The starting design was an antibody Fv set against a bacterial HPr family phosphocarrier protein.

Target: MEHITESVLIQNKFGLHARAASVFVHTAARFSSEIKIGRNGDNDFVNGKSILGVLCMAVSPGNKIIIRAIGKDARVAMDALIELVNNKFGEEE

Starting design: VH: EVQLVQSGAEVKKPGDSLKISCKGSGYNFTKSVIGWVRQKPGKGLEWMGIIFPKNSLKRYSPSSLGQVSISVDKSISTAYLQWSSLKASDTAMYYCARVTVGSKTKPGSDIIDYWGQGTLVTVSS VL: QSVLTQPPSVSAAPGQKVTISCSGSNSNIGGVAVSWYQQLPETAPKLLIYENSKRASGIPDRFSGSKSGTSATLGITGLQTGDEADYYCGTIDLDDAFLVFGTGTKVTVL

Folding the sequences together gives this model.
């Protein structure tokens, strides 16, 4: 079982709020791996498949998040989530 | 086997302080979110706030912000709801609730899968 | 105004069917899974339906849930006197970034 941890910069205008949080959770939920998400520099991790958990982190643009993926499809899940964040959650800005 | 056991009913006066409790058992307390739900007499269910026991990250509903304090003591698997100065309008049934993800295949499947038995708080002169 | 609107009450004779609507918006029911809770008289609520249509453990199949657009529906067939309760839909509102309940529906068995 793979354990993968990656850090990624939040670059979209509104950060990890509202619709971006929903898109993140929707993407994470497509994979069987456990997904955790936290603020960089903290050990405050929440369930990345929980809209409530992700919304409560309220991560602003310009901050990094840490994503952990644990499971059989962890690499594919991580790659999809990193791509999502780097594409600004499909937001124009 | 999962249980949320709340402290007993309270009769208070306006201006009194109060702290009520919710003890979780039968599961890993730090892996689930605990929330508080208010039900005023004859009214519906209303979210007050939530707390993540692992790190005490919390969020209040707009109507509860500045009115109550939510906290947790994870060493005894207990969540708290606390008022510094009760009002008559705080008379209600208060439930604690465990919030979890119901399925890993649908977005936003956060649910309340277990409820405490309720704590009736009566505030009157 | 409540974000999730339900009829205040519905009623039917034993054995009949009732449906309870829950009306929301694109920021909640339209994009987030819906759950339903049953509150029997003088008791705490319990989970009835989750993920729009899945029954919680121990819930008989005469309870059903569905979702279309920004509305959700709870159906109860074979109505029994033990079904007299208040029923609440629940979800998350993405714009409020918080949980929300419907206004509640009292089911009366005639």
């Amino acid at each position: 079982m793979e354990h993968i941890t990656e850090s990624v910069l939040i670059q979209n205008k509104f950060g990890l709020h509202a619709r971006a949080a929903s898109v993140f959770v929707h993407t994470a939920a497509r994979f069987s791996s456990e997904i955790k998400i936290g603020r960089n520099g903290d050990n405050d991790f929440v369930n990345g498949k929980s809209i409530l958990g992700v919304l409560c982190m309220a991560v602003s643009p310009g901050n990094k998040i840490i994503i952990r993926a644990i499971g059989k499809d962890a690499r594919v899940a991580m790659d999809a989530l990193i791509e999502l964040v780097n594409n600004k959650f499909g937001e124009e800005e | 086997e999962v249980q949320l056991v709340q402290s007993g009913a309270e009769v208070k006066k306006p201006g009194d302080s109060l702290k009520i409790s919710c003890k979780g058992s039968g599961y890993n307390f730090t892996k689930s979110v605990i929330g508080w739900v208010r039900q005023k007499p004859g009214k519906g269910l209303e979210w007050m706030g939530i707390i993540f026991p692992k790190n005490s990250l919390k969020r209040y509903s707009p109507s509860s912000l500045g009115q109550v304090s939510i906290s947790v003591d994870k060493s005894i698997s207990t969540a708290y709801l606390q008022w510094s100065s009760l009002k008559a309008s705080d008379t209600a049934m208060y439930y604690c609730a465990r919030v979890t993800v119901g399925s890993k295949t649908k977005p936003g499947s956060d649910i309340i899968d277990y409820w405490g038995q309720g704590t009736l708080v009566t505030v009157s002169s | 105004q409540s974000v999730l609107t339900q009829p205040p009450s519905v009623s039917a004779a034993p054995g009949q069917k009732v449906t309870i609507s829950c009306s929301g918006s694109n920021s909640n029911i339209g994009g987030v899974a819906v759950s339903w809770y049953q509150q029997l008289p003088e008791t705490a609520p319990k989970l009835l339906i989750y993920e729009n249509s899945k029954r919680a453990s121990g819930i008989p199949d005469r309870f059903s849930g569905s979702k279309s657009g920004t509305s959700a529906t709870l159906g109860i067939t074979g109505l029994q006197t033990g079904d007299e309760a208040d029923y609440y839909c629940g979800t998350i509102d993405l714009d409020d970034a918080f949980l929300v309940f419907g206004t509640g529906t009292k089911v009366t068995v005639l």

All structures and binding effects described here were computed, not measured in a laboratory. Numbering is sequential along each chain; binder residues carry VH or VL, and all others belong to the target.

The Fv sat mainly over the helical stretch from I51 to C56. VH I50, VL I92 and VL L99 gathered around L52, while VH F52 lay against V46, G53 and C56. From CDR-H3, VH D110 hydrogen-bonded to S50 and the backbone of I51, and VH P107 reached H26 on another helix.

## Step 1: CDR-H1 and CDR-H3

VH S32→D with VH G108→P ranked better and became the incumbent. Position 32 made no steady contact either way, but the proline settled against N47, where glycine had only brushed V25 and I51. The pose shifted, and VH V101 formed a backbone hydrogen bond with N47. Proline may have stiffened the loop, though neither edit was tested alone.

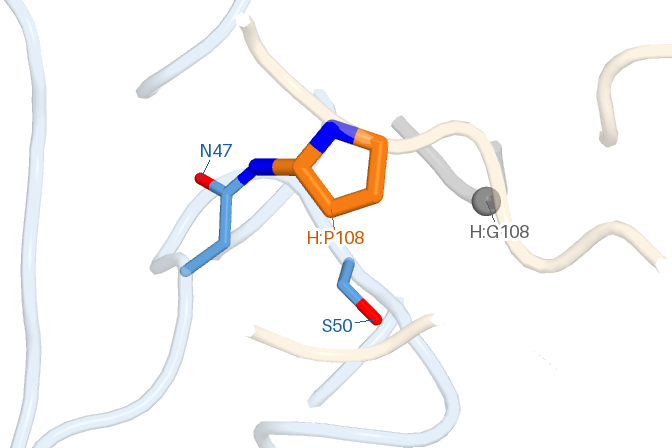
VH G108→P near N47 and S50, with the old binder laid onto the new pose, the old side chain gray, the new one orange and target residues blue. Only one of the repeated predictions is pictured each time, with dashes for its possible hydrogen bonds; only those that persist from model to model count as bonds in the text.

## Step 2: VH 33

Predicted binding was stronger with VH V33→L, which was kept. Valine in this CDR-H1 position had scarcely reached C56, whereas leucine rested on both L52 and C56. The extra carbon probably let it cover more of this hydrophobic helix face.

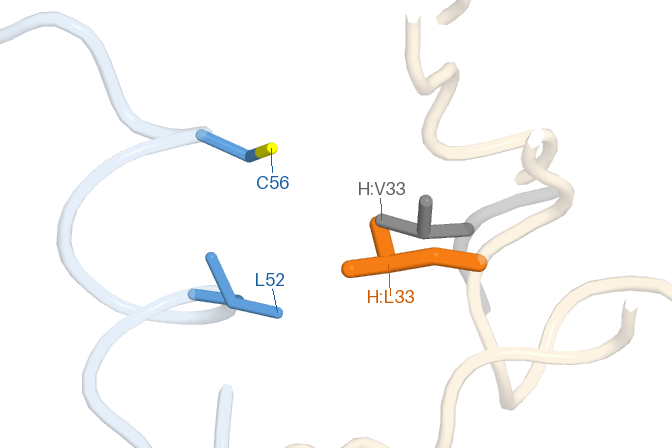
VH V33→L beside L52 and C56.

## Step 3: VH 52

VH F52→N was predicted to be tolerated, and the incumbent stayed. The CDR-H2 ring had leaned on V46, which asparagine only grazed. Meanwhile VH I50 regained contact with L52. The aromatic ring seemed dispensable.

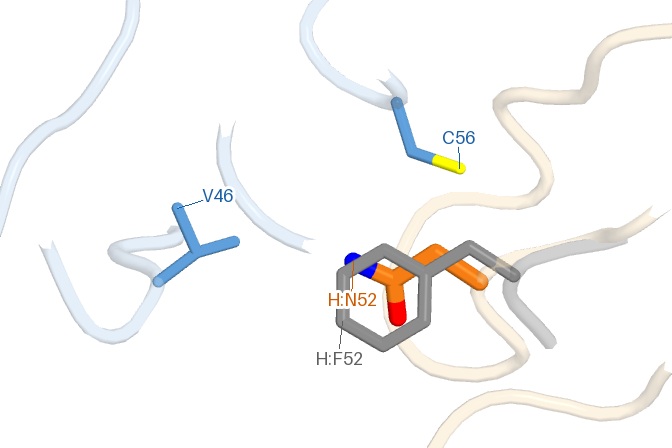
VH F52→N with V46 and C56.

## Step 4: VL 99

VL L99→W, in CDR-L3, ranked about the same and was not adopted. Despite its size, tryptophan made less contact with L52 than leucine had. VH I50 closed onto L52, perhaps compensating.

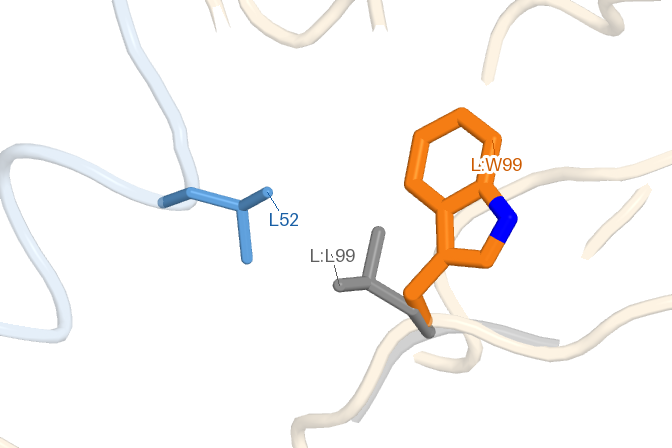
VL L99→W next to L52.

## Step 5: CDR-H2 and CDR-L1

Together, VH N55→K and VL S27→E left predicted binding essentially unchanged, and neither was kept. Both positions went from glancing contacts to salt bridges, the lysine with D42 and D44, the glutamate with R19. Charge pairs at an exposed rim often gain little over solvation, and VH L57 also lost its contact with M57.

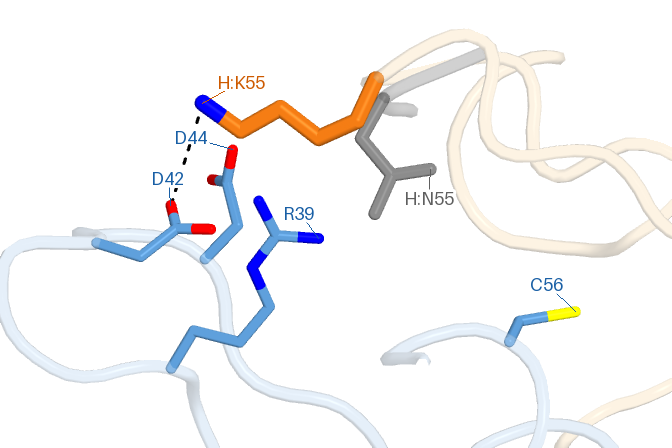
VH N55→K among R39, D42, D44 and C56.

## Step 6: VL 97 and 99

The pairing of VL A97→G with VL L99→W was predicted to be advantageous, and both were carried forward. Like the alanine before it, glycine only skimmed A18 and L55, and tryptophan again loosened the contact with L52. The pose shifted, however, bringing VH L33 onto G53, VH I50 onto L52 and VH F52 onto F45, while CDR-H3 gave up hydrogen bonds to N47 and K49. Since tryptophan alone had been neutral, glycine or the combination probably allowed this reseating.

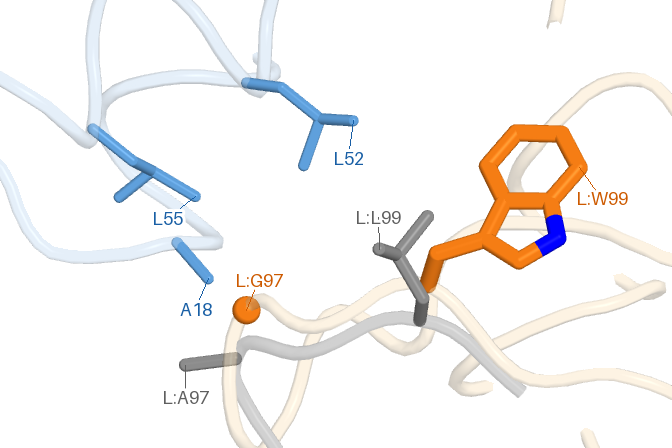
VL A97→G and VL L99→W facing A18, L52 and L55.

## Step 7: VH 101 and 103

VH V101→T with VH S103→V ranked worse and was dropped. In CDR-H3, VH V101 had lain against K49 and S50; threonine moved to V46 and made a backbone hydrogen bond to N47. Position 103 went from no steady contact to brushing N47. The new bond may not have repaid the lost packing, but either edit could have been responsible.

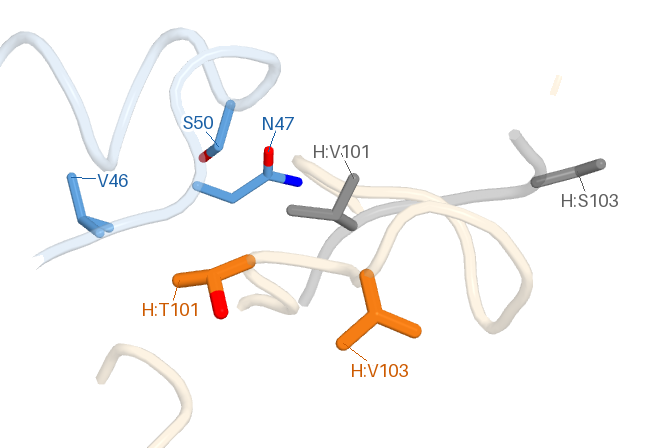
VH V101→T and VH S103→V near V46, N47 and S50, with the old binder laid onto the new pose.

## Step 8: VH 52 and 103

Predicted binding was weaker with VH F52→N and VH S103→V, so the incumbent stood. Asparagine gave up the ring's packing on F45 and V46, and position 103 had no steady partner before or after. Suspicion fell on the valine, shared with step 7, although the asparagine had been tolerated only in an earlier pose.

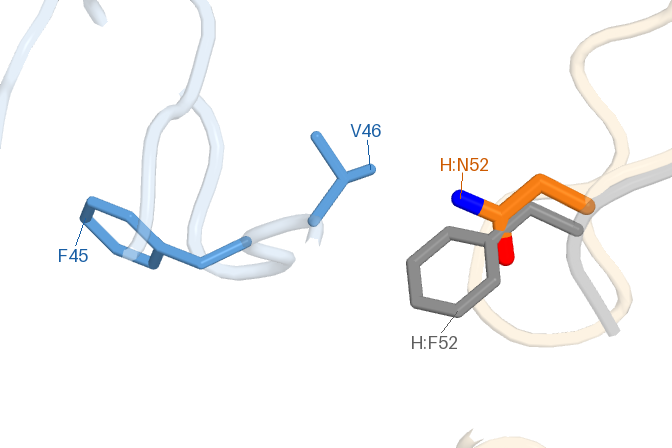
VH F52→N beside F45 and V46.

## Step 9: VH 52 and 54

VH F52→D plus VH K54→E ranked better, giving a new incumbent. Aspartate kept only a light touch on F45 and V46, and glutamate lost the lysine's contact with D44. VH N55 gained a hydrogen bond to the F45 backbone, perhaps helped by the smaller neighbor. With packing also lost at VH L33 and VH L57, the contacts did not fully explain the gain.

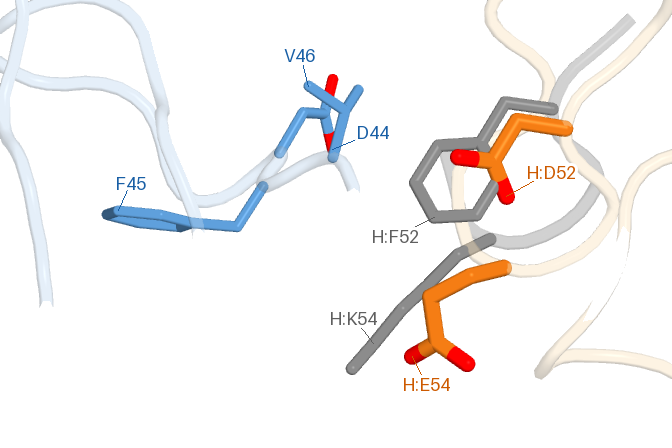
VH F52→D and VH K54→E opposite D44, F45 and V46.

## Step 10: VH 59 and 110

VH R59→V with VH D110→L was predicted to be severely damaging and was discarded. The variant could not be placed reliably on the target. In the incumbent, VH R59 lay on L55, and VH D110 hydrogen-bonded to S50 and the backbones of I51 and L52. A carboxylate suits the free amides at the start of a helix, and leucine cannot accept such bonds. That loss was a plausible cause, though not an isolated one.

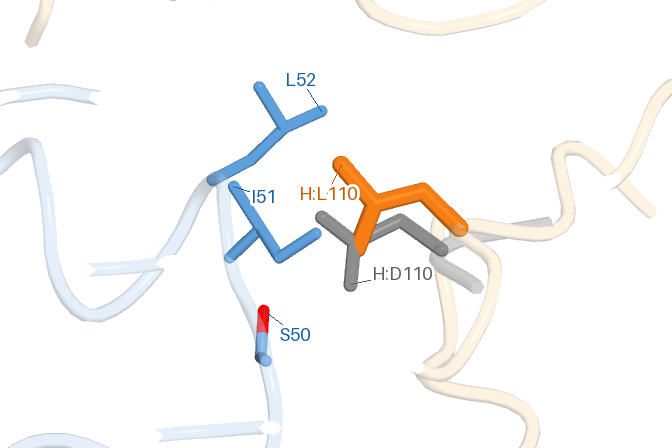
VH D110→L by S50, I51 and L52, with the variant laid onto the earlier design's pose.

## Step 11: VH 100

VH T100→V was predicted to be harmless but no improvement, and was left out. Neither of these similarly shaped side chains made steady contact with the target.

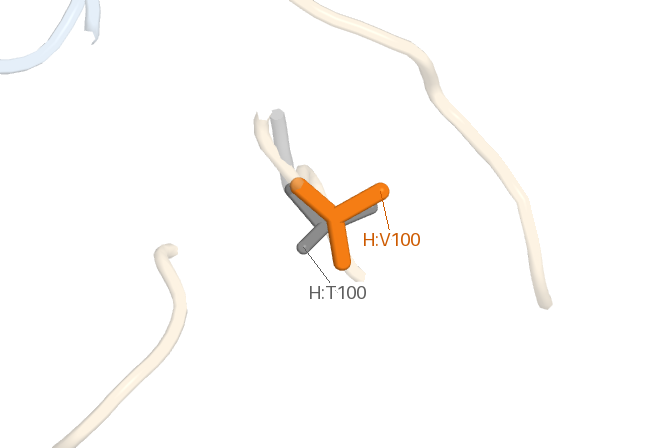
VH T100→V, with no target residue close enough to draw.

## Step 12: VH 52 and 59

Combining VH D52→E and VH R59→V ranked far worse, and neither was retained. The longer acid pressed onto V46 and C56, while position 59 traded L55 for C56. Burying charge against nonpolar residues may have been costly. The valine also recurred from step 10, hinting that arginine's long reach mattered.

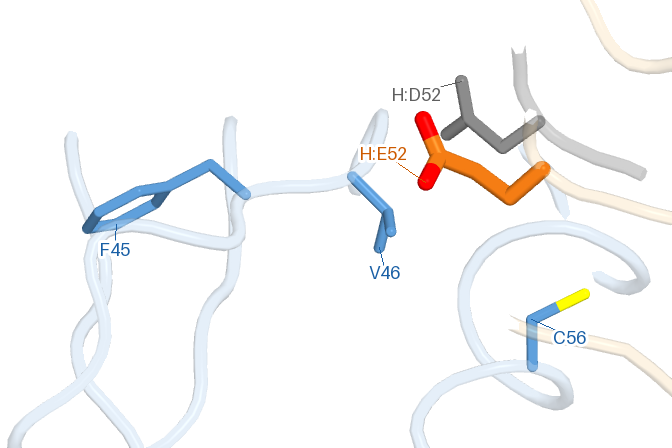
VH D52→E with F45, V46 and C56.

## Step 13: VH 105

VH T105→G made no real difference to predicted binding, so threonine stayed. A faint contact with A29 became a backbone-to-backbone hydrogen bond, whose benefit glycine's added flexibility may have offset.

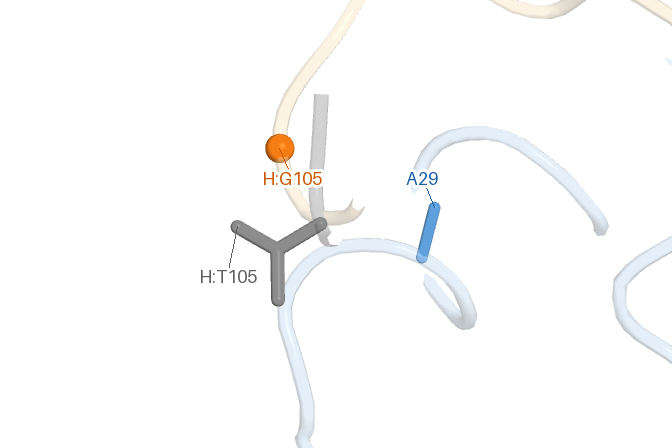
VH T105→G next to A29.

## Step 14: VH 101 and VL 92

VH V101→Q with VL I92→W was predicted to be very harmful and was rejected. Glutamine left S50 for K49 and a hydrogen bond to N47. Tryptophan held I51 but lost isoleucine's contact with L52. VH P108 also came off V25, and VL L94 off S22, suggesting that the added bulk pried the Fv from that helix.

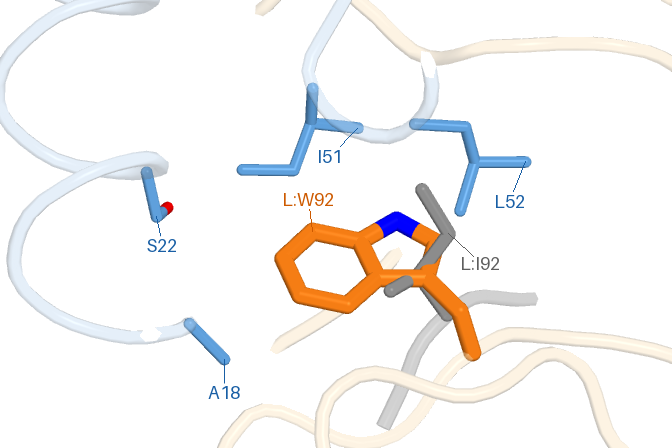
VL I92→W among A18, S22, I51 and L52.

## Step 15: VH 57 and 101

Predicted binding was much weaker with VH L57→N and VH V101→N, and the incumbent held. Position 57 exchanged several light contacts for packing on C56, while position 101 stayed on S50. The VH N55 bond to F45 disappeared, and VH E54 came close to the like-charged D44. Repulsion and the cost of burying polar amides may both have contributed.

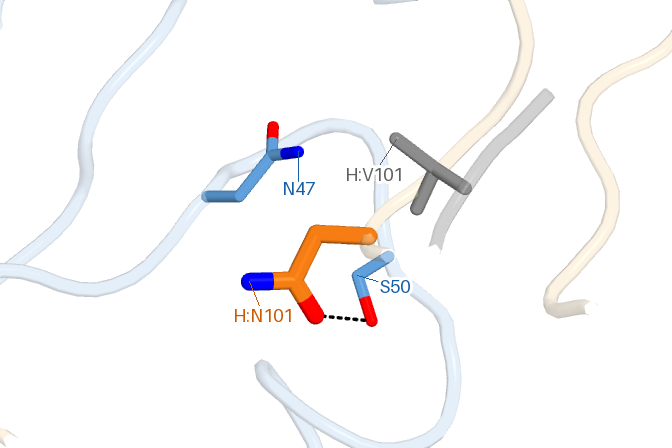
VH V101→N near N47 and S50, with the old binder laid onto the new pose.

## Step 16: VH 57 and 108

VH L57→Q with VH P108→M ranked much worse and was set aside. Glutamine, like leucine, made only passing contacts. Proline had by then come to rest across V25, H26 and A29; methionine kept V25 and reached S22 but lost the other two. Proline's compact, rigid ring may have been missed, though the glutamine could share the blame.

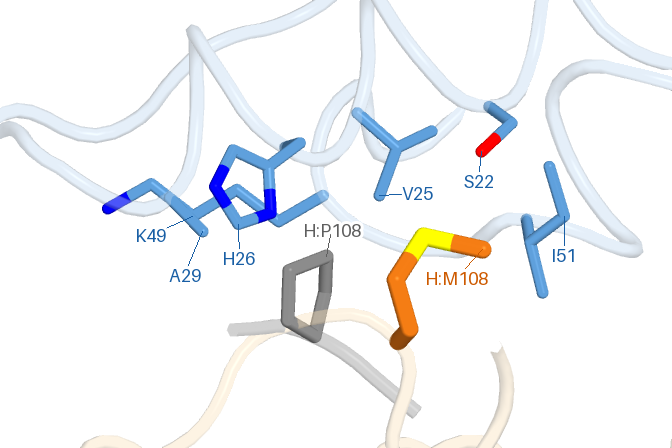
VH P108→M with S22, V25, H26, A29, K49 and I51.

## What the predictions favored

The best design was the incumbent from step 9, which ranked far better than the start and had a confidently predicted interface. It carried VH S32→D, VH V33→L, VH F52→D, VH K54→E, VH G108→P, VL A97→G and VL L99→W.

Final design: VH: EVQLVQSGAEVKKPGDSLKISCKGSGYNFTKDLIGWVRQKPGKGLEWMGIIDPENSLKRYSPSSLGQVSISVDKSISTAYLQWSSLKASDTAMYYCARVTVGSKTKPPSDIIDYWGQGTLVTVSS VL: QSVLTQPPSVSAAPGQKVTISCSGSNSNIGGVAVSWYQQLPETAPKLLIYENSKRASGIPDRFSGSKSGTSATLGITGLQTGDEADYYCGTIDLDDGFWVFGTGTKVTVL

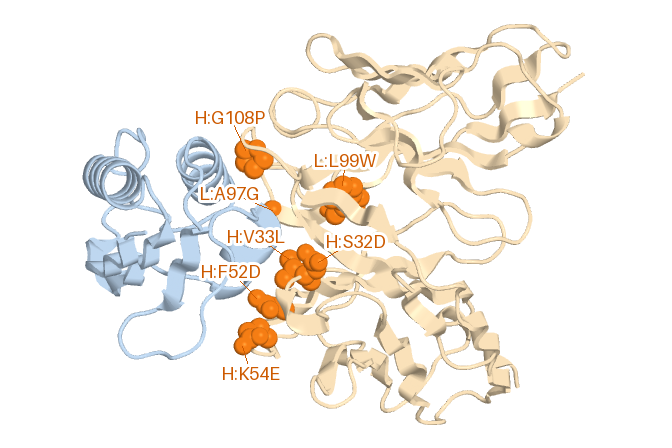
The final complex, with the target pale blue, the binder pale orange and side chains that differ from the start as orange spheres.

The predictions favored aliphatic side chains around I51 and L52, supplied by VH L33, VH I50 and VL I92, with VH D110 accepting hydrogen bonds at the start of that helix. Of these, only the leucine's benefit was shown by a single edit. Around this core, the favored arrangement put a compact VH V101 on S50, a rigid VH P108 on V25, H26 and A29, and a long VH R59 on L55. At the edges, VH N55 bonded to the F45 backbone, VL L94 lay on R19 and S22, and VL D95 paired with R19.

The changes to avoid, all seen only in paired edits, were polar residues at VH 57 or VH 101, valine at VH 59 or VH 103, glutamate at VH 52, methionine at VH 108, leucine at VH 110 and tryptophan at VL 92. Extra salt bridges or hydrogen bonds at the rim were not enough by themselves to strengthen predicted binding.